The starting design was a nanobody (VHH) that sat with its CDR3 and neighbouring framework against a largely hydrophobic patch on its target, an anti-sigma factor antagonist from Micrococcales. All structures and effects on binding described here were computed, and none was measured in an experiment.

Target sequence: MAADESGGIALRERTDASVVEVWGEIDVAMRSQAGAALATLLQRDLPVVVDMSGVTFMDSTGIAFLVQLASIGRAEGLAVTMVDPPAAVAEVLDIIGIAEIFDREPAAV

Starting binder: QLQLVESGGGLVQAGGSMRLSCAASRNIDFFLVGWHRQAPGKQRELVAKIEGTETDYADSVKGRFTISRDNTKNTVYLQMNSLKVEDTAVYYCAALNYDHMKYYWGQGTQVTVSS

Predicted structure:
């Protein structure tokens, strides 16, 4: 009966990748989830897929997560793929100069 | 709601210097402000950005370009030294306020570097 969480960040482990699912409204409430996902994908040292197809809103907390992820991808040589980001998120990433760090994958998987 | 106007572009010989200005219609002290450029047939790329006191530069311009701001004039500058022909592009100013993910672009100013 109580309203569900407005959004979330969760990592799904796959044999060949870390799949980070991001959905709903991303704000400060997701900081702990973001940190957990980052810690796990670092330990796994596998390609990362960020599935944003369910995102409806993202504030500076969500953008900071994506910035940290881009930084990790560059520093660790991990391939990072972004799937279906909202247009506003994609534009912000372009303005801050990290859009090019993420590969874009068609919805074939 | 926020207007950004670039100025200072033009023709310059290789090895020369030029300063671009991005004038904002109101206070942008807390915005991230970036200079981007787009050469003919190429994708627009970030050249330099400033947020607070932190600056960052594309590898292709490090040591030659400097971004700065004058908060009393609501203006961000791009000082370009040791210009190369490959710096020829339209230069755009962008400003980002993370509050409600608001972003703004200027109209651009042409920089042409001749050899």
């Amino acid at each position: 009966m109580a309203a569900d969480e407005s959004g979330g960040i969760a990592l799904r482990e796959r044999t060949d990748a870390s799949v980070v699912e991001v959905w709903g409204e991303i704000d400060v409430a997701m900081r702990s989830q973001a940190g957990a996902a980052l810690a796990t994908l670092l330990q796994r040292d596998l390609p990362v897929v960020v599935d944003m197809s369910g995102v409806t809103f993202m504030d500076s907390t969500g953008i900071a997560f994506l910035v940290q992820l881009a930084s990790i991808g560059r520093a660790e040589g991990l391939a990072v793929t972004m799937v279906d980001p909202p247009a506003a998120v994609a534009e912000v990433l372009d303005i801050i100069g990290i859009a090019e760090i993420f590969d874009r994958e068609p919805a074939a998987v | 709601q926020l207007q950004l106007v670039e100025s200072g572009g033009g023709l310059v010989q290789a090895g020369g210097s030029m300063r671009l200005s991005c004038a904002a219609s109101r206070n942008i002290d807390f915005f991230l402000v970036g200079w981007h450029r787009q050469a003919p047939g190429k994708q627009r790329e970030l050249v330099a950005k400033i947020e607070g006191t932190e600056t960052d530069y594309a590898d292709s311009v490090k040591g030659r370009f400097t971004i700065s701001r004058d908060n009393t004039k609501n203006t961000v500058y791009l000082q370009m030294n040791s210009l190369k022909v490959e710096d020829t592009a339209v230069y755009y100013c962008a400003a980002l306020n993370y509050d409600h993910m608001k972003y703004y672009w200027g109209q651009g100013t042409q920089v042409t570097v001749s050899s």

Residues are numbered sequentially along each chain, not by an antibody scheme. The binder's His36, Ala94, Tyr103 and Trp105 surrounded Ile95 on a target helix. Its His36 and Lys49 hydrogen-bonded to the backbone of target Ile95 and Ile96, respectively, and its Trp105 to target Glu91. In CDR3, Leu96 met target Val92, while Tyr98 and Met101 reached a second stretch of the target, between Met58 and Ile63. Each variant was built on the best design so far, the incumbent, and compared with it.

Leu96→Phe changed the CDR3 residue resting on target Val92. The variant was predicted to impair binding. It could not be placed reliably on the target, perhaps because a rigid ring fitted poorly in the leucine's space.

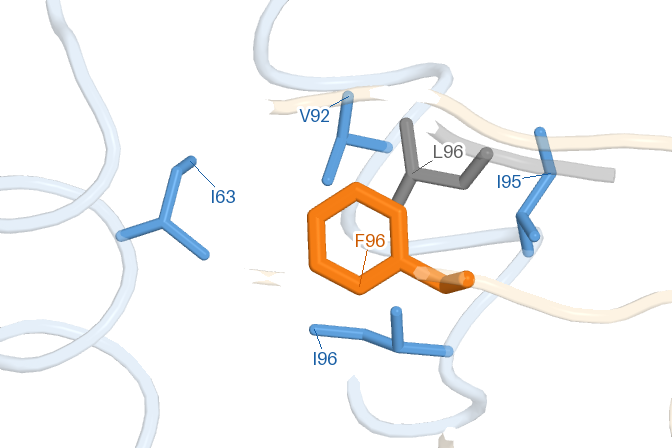
Leu96→Phe, with the old side chain in gray, the new one in orange, and target Ile63, Val92, Ile95 and Ile96 in blue. Dashes in these pictures mark polar contacts in a single prediction; the description keeps to bonds found in a majority of the models.

Tyr103→Arg replaced a CDR3 ring that lay against target Glu91 and Ile95. By the score it was far inferior, and no dependable complex emerged. Although arginine can pair with glutamate, it probably made a poor cover for the nonpolar Ile95.

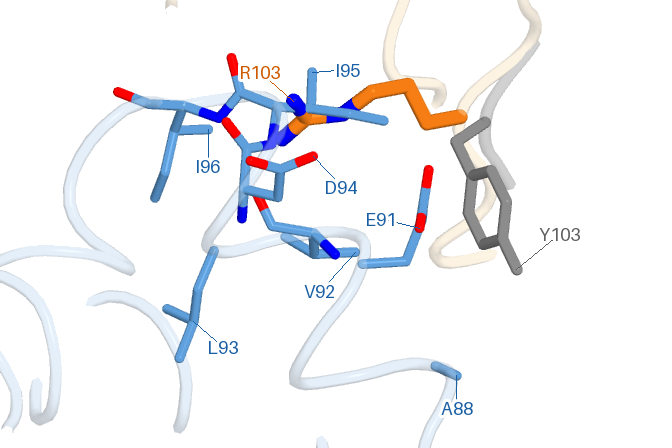
Tyr103→Arg laid onto the incumbent's pose, near target Glu91, Val92, Asp94 and Ile95.

Tyr98→Trp enlarged a CDR3 aromatic that touched target Ser60. This change was predicted to improve binding, and the variant became the incumbent. The tryptophan kept Ser60 and also reached target Ile63 and Ile96, suggesting that its broader ring bridged hydrophobic surface on both stretches of the site.

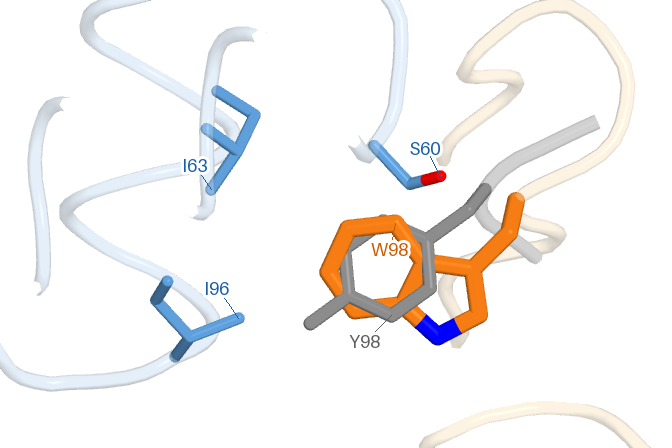
Tyr98→Trp with target Ser60, Ile63 and Ile96.

Asp29→Gly removed a CDR1 side chain that had no persistent contact with the target. Predicted binding was essentially unchanged, so Asp29 stayed. The glycine found no partner either, as expected for a position away from the interface.

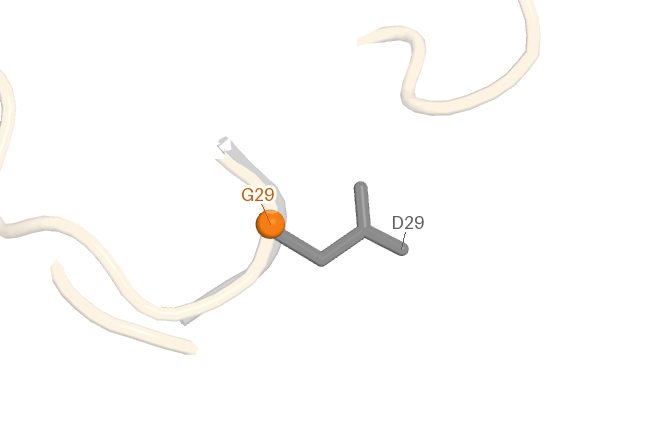
Asp29→Gly, with no target residue near enough to be drawn.

In CDR2, Lys49→Ile replaced a residue that both leaned on target Ile96 and hydrogen-bonded to its backbone. Binding was predicted to be severely impaired, and the binder's position became uncertain. Isoleucine is shorter and its side chain cannot donate a hydrogen bond, which likely cost the binder a polar anchor.

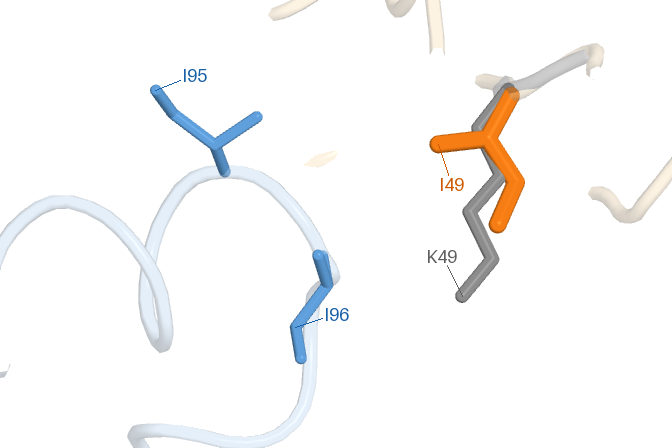
Lys49→Ile superimposed on the incumbent's pose, beside target Ile95 and Ile96.

Met101→Gln altered the CDR3 residue that now nestled among target Phe57, Asp59, Ile63 and Val92. The variant was far inferior by the score and gave no trustworthy pose. Glutamine is about as long as methionine, so the probable fault was a polar amide in mostly nonpolar surroundings.

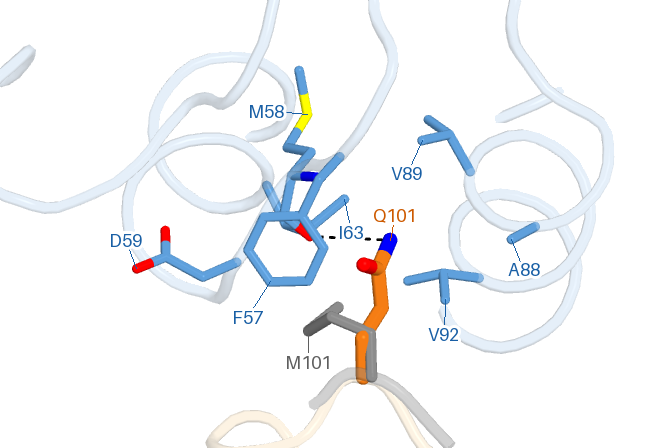
Met101→Gln among target Phe57, Met58, Asp59, Ile63 and Val92.

Tyr103→His put a smaller ring where the tyrosine, in this incumbent, covered target Ala88, Glu91 and Ile95. It was predicted to impair binding. The histidine held Glu91 and Ile95 but lost Ala88, so a smaller, more polar ring apparently covered the helix less well.

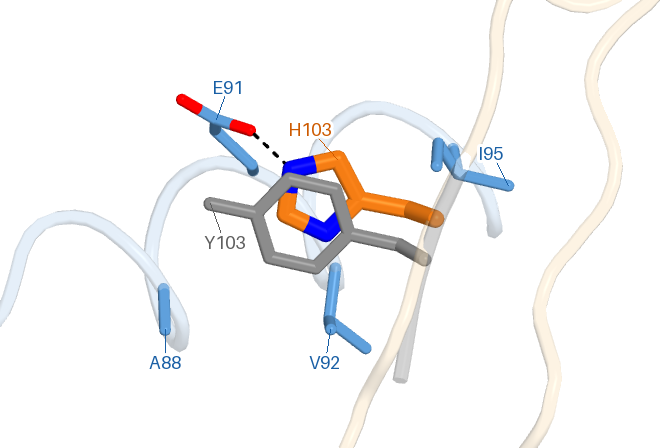
Tyr103→His against target Ala88, Glu91, Val92 and Ile95.

At the base of CDR3, Ala94→Tyr exchanged a methyl group touching target Ile95 for a phenolic side chain. The score placed this variant far below the incumbent. No credible arrangement of the complex was found, plausibly because the ring crowded the space that received Ile95.

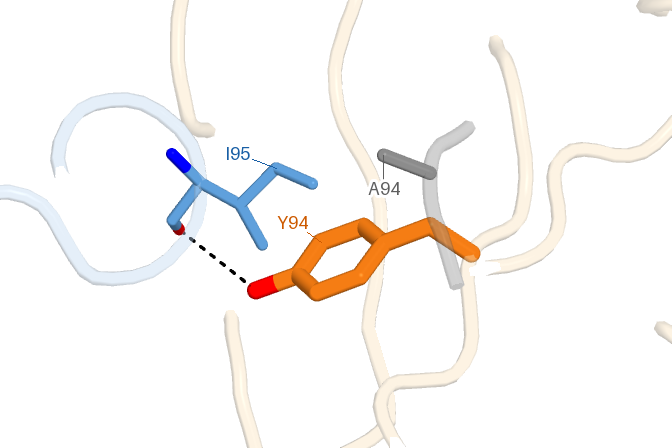
Ala94→Tyr next to target Ile95.

Lys49→Pro returned to the binder lysine bonded to the backbone of target Ile96. The change was predicted to impair binding greatly and left the pose unresolved. Like isoleucine, proline lacks the donor for that bond, and it may also have distorted the binder's strand.

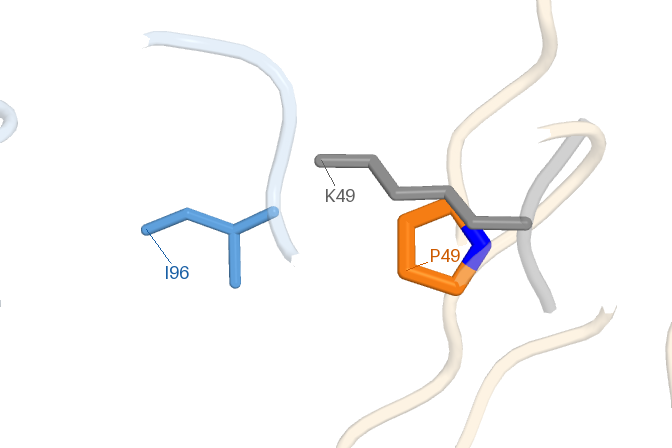
Lys49→Pro next to target Ile96.

Tyr103→Arg came up again, now alongside Trp98, with the tyrosine touching target Ala88, Glu91 and Ile95. It was once more far inferior by the score, with no reliable placement. The added packing from Trp98 evidently could not make up for the change.

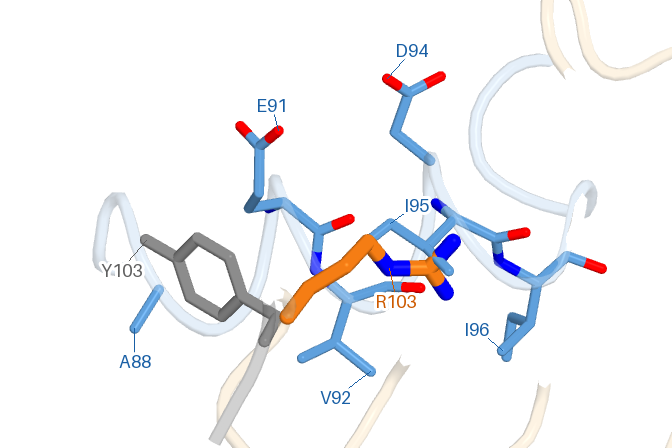
Tyr103→Arg laid onto the incumbent's pose, with target Ala88, Glu91, Asp94 and Ile95.

Leu32→Val shortened a CDR1 side chain that rested on target Ile96. The variant was inferior by the score. Valine only grazed Ile96, and the hydrogen bond from binder Lys49 to that residue's backbone disappeared. The leucine's reach may therefore have helped to seat this end of the helix.

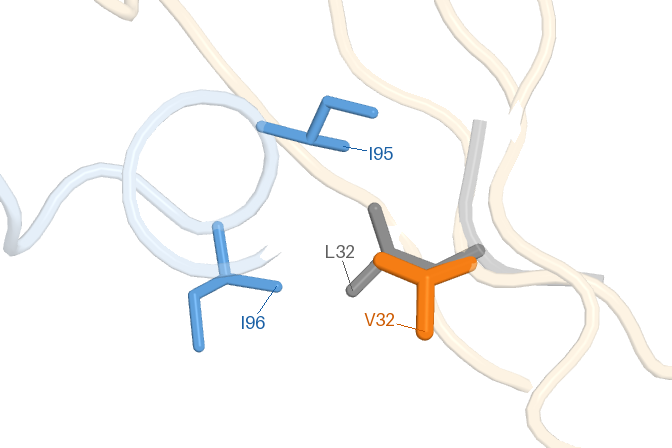
Leu32→Val with target Ile95 and Ile96.

His100→Thr changed a CDR3 residue with no lasting contact of its own. It was predicted to improve binding and was carried forward with Trp98. The threonine did not engage the target either, but the adjacent Met101 gained a contact with target Ser60. A subtle shift of the loop was possible, though the contacts did not establish the cause.

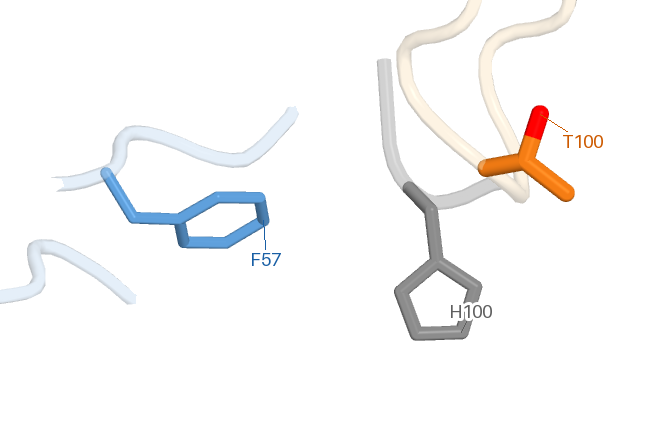
His100→Thr with target Phe57.

Tyr103→Val set a short, branched side chain in place of the ring spanning target Ala88, Glu91 and Ile95. The prediction was for impaired binding. Valine retained Glu91 and Ile95 but not Ala88. Elsewhere, binder Arg44 lost the salt bridges it made in the incumbent with target Glu91 and Asp94, and binder Trp105 no longer lay against Glu91. A large ring here seemed to support its neighbours as well.

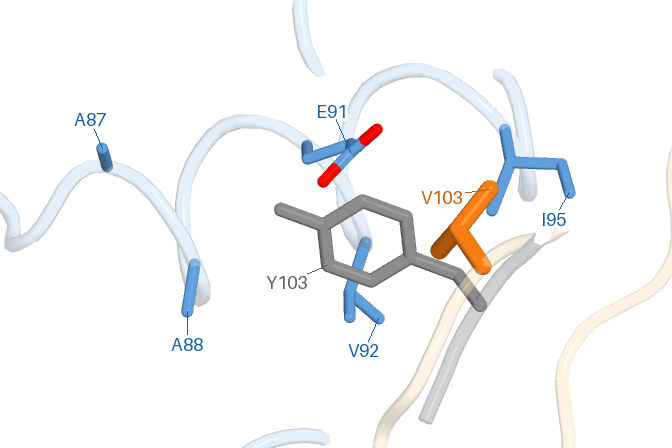
Tyr103→Val facing target Ala88, Glu91, Val92 and Ile95.

Leu32→Asp introduced a negative charge where the binder met target Ile96. This variant was far inferior by the score, and its docking was uncertain. Aspartate probably gave up the hydrophobic contact while adding the cost of stripping water from a carboxylate.

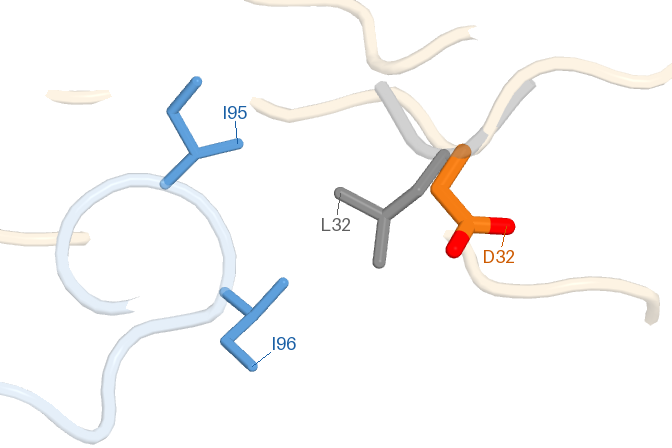
Leu32→Asp overlaid on the incumbent's pose, near target Ile95 and Ile96.

Trp98→Arg replaced the indole lying across target Ser60, Ile63 and Ile96. It was predicted to impair binding sharply, and no convincing complex remained. A flexible, charged side chain presumably could not supply the broad aromatic face that tryptophan, and to a lesser degree tyrosine, had offered.

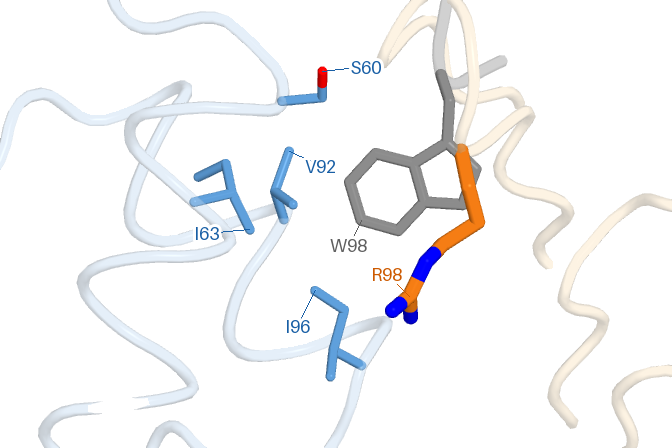
Trp98→Arg with target Ser60, Ile63, Val92 and Ile96.

Leu96→His revisited the binder leucine in contact with target Val92. The result was far inferior by the score and lacked a well-defined pose. Taken with the milder setback from phenylalanine, it suggested that a ring fitted badly here and that polarity added a further penalty.

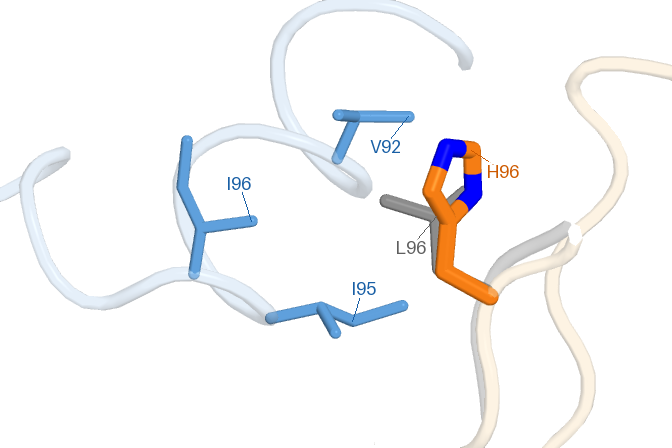
Leu96→His placed on the incumbent's pose, beside target Val92, Ile95 and Ile96.

Leu32→Ile kept the size of the side chain on target Ile96 but moved its branch point. The change was predicted to impair binding. The new residue scarcely reached Ile96, and binder Trp98 lost its own contact there. As with valine, branching close to the backbone appeared to leave too little bulk at the tip.

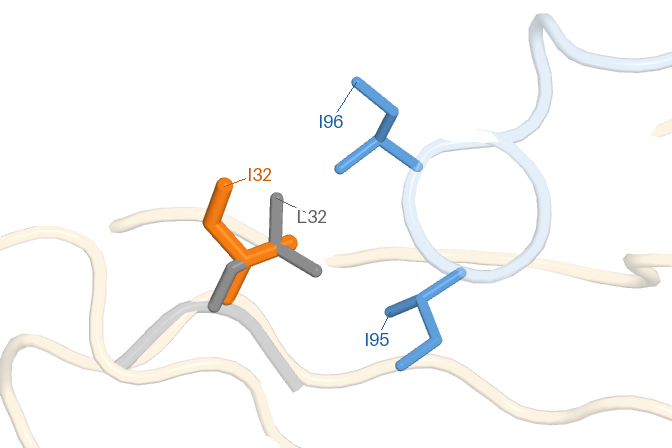
Leu32→Ile with target Ile95 and Ile96.

Ala94→Val added two methyl groups to the binder residue abutting target Ile95. The variant was superior by the score and became the incumbent, retaining Trp98 and Thr100. Valine stayed on Ile95, and Trp98 now also touched target Val92. A modest gain in volume likely filled a gap too small for tyrosine.

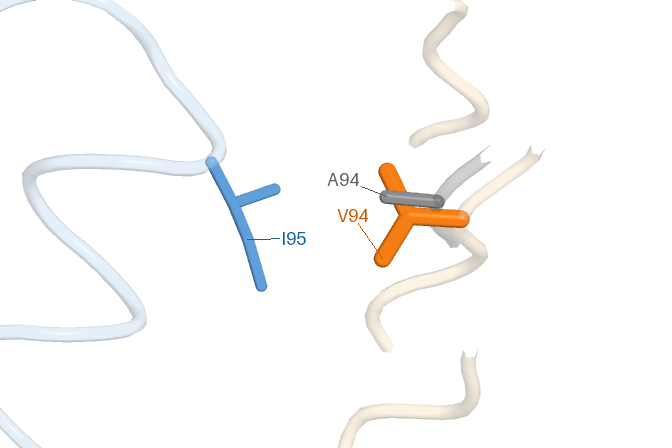
Ala94→Val next to target Ile95.

Tyr103→Trp widened the ring that by now contacted target Glu91, Val92 and Ile95. The variant was about level with the incumbent by the score, so Tyr103 was kept. Tryptophan added target Ala88, while binder Met101 lost target Phe57, and the two effects may have cancelled.

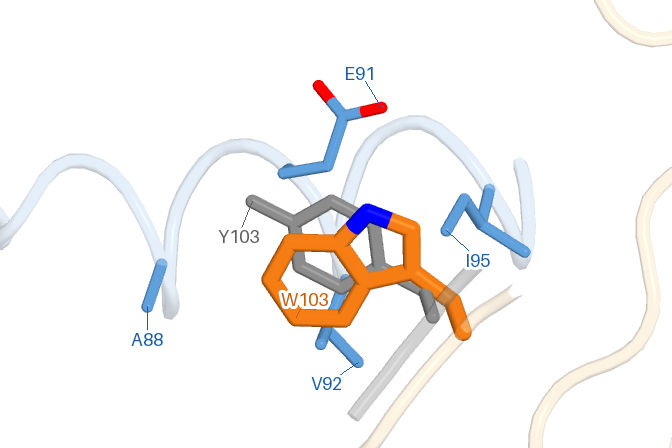
Tyr103→Trp against target Ala88, Glu91, Val92 and Ile95.

The best design overall carried Ala94→Val, Tyr98→Trp and His100→Thr. It was far superior to the start by the score, and its interface was predicted with confidence.

Final binder: QLQLVESGGGLVQAGGSMRLSCAASRNIDFFLVGWHRQAPGKQRELVAKIEGTETDYADSVKGRFTISRDNTKNTVYLQMNSLKVEDTAVYYCVALNWDTMKYYWGQGTQVTVSS

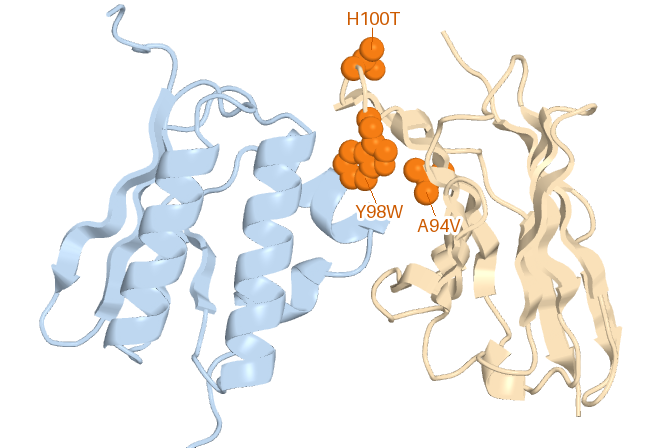
The whole final complex, with the target in pale blue, the binder in pale orange, and the changed side chains Val94, Trp98 and Thr100 as orange spheres.

The predictions favored a binder that wrapped target Val92, Ile95 and Ile96 in closely fitted nonpolar side chains and extended to target Phe57, Ser60 and Ile63. On the binder, that meant valine at 94, leucine at 32 and 96, tryptophan at 98, methionine at 101, and a large aromatic, tyrosine or tryptophan, at 103. Threonine was preferred to histidine at 100, apparently indirectly. Polar contacts framed this core: binder His36 and Lys49 bonded to the target backbone, Trp105 to target Glu91, and Arg44 to target Glu91 and Asp94, although of these only Lys49 was varied.

The predictions most strongly disfavored removing that lysine, putting an aromatic ring at 94, or placing charged or polar groups in the hydrophobic core. They also went against nonpolar residues of a different shape, such as valine or isoleucine at 32, phenylalanine at 96 and valine at 103. Added bulk was favored only where there seemed to be room for it, as with valine at 94 and tryptophan at 98.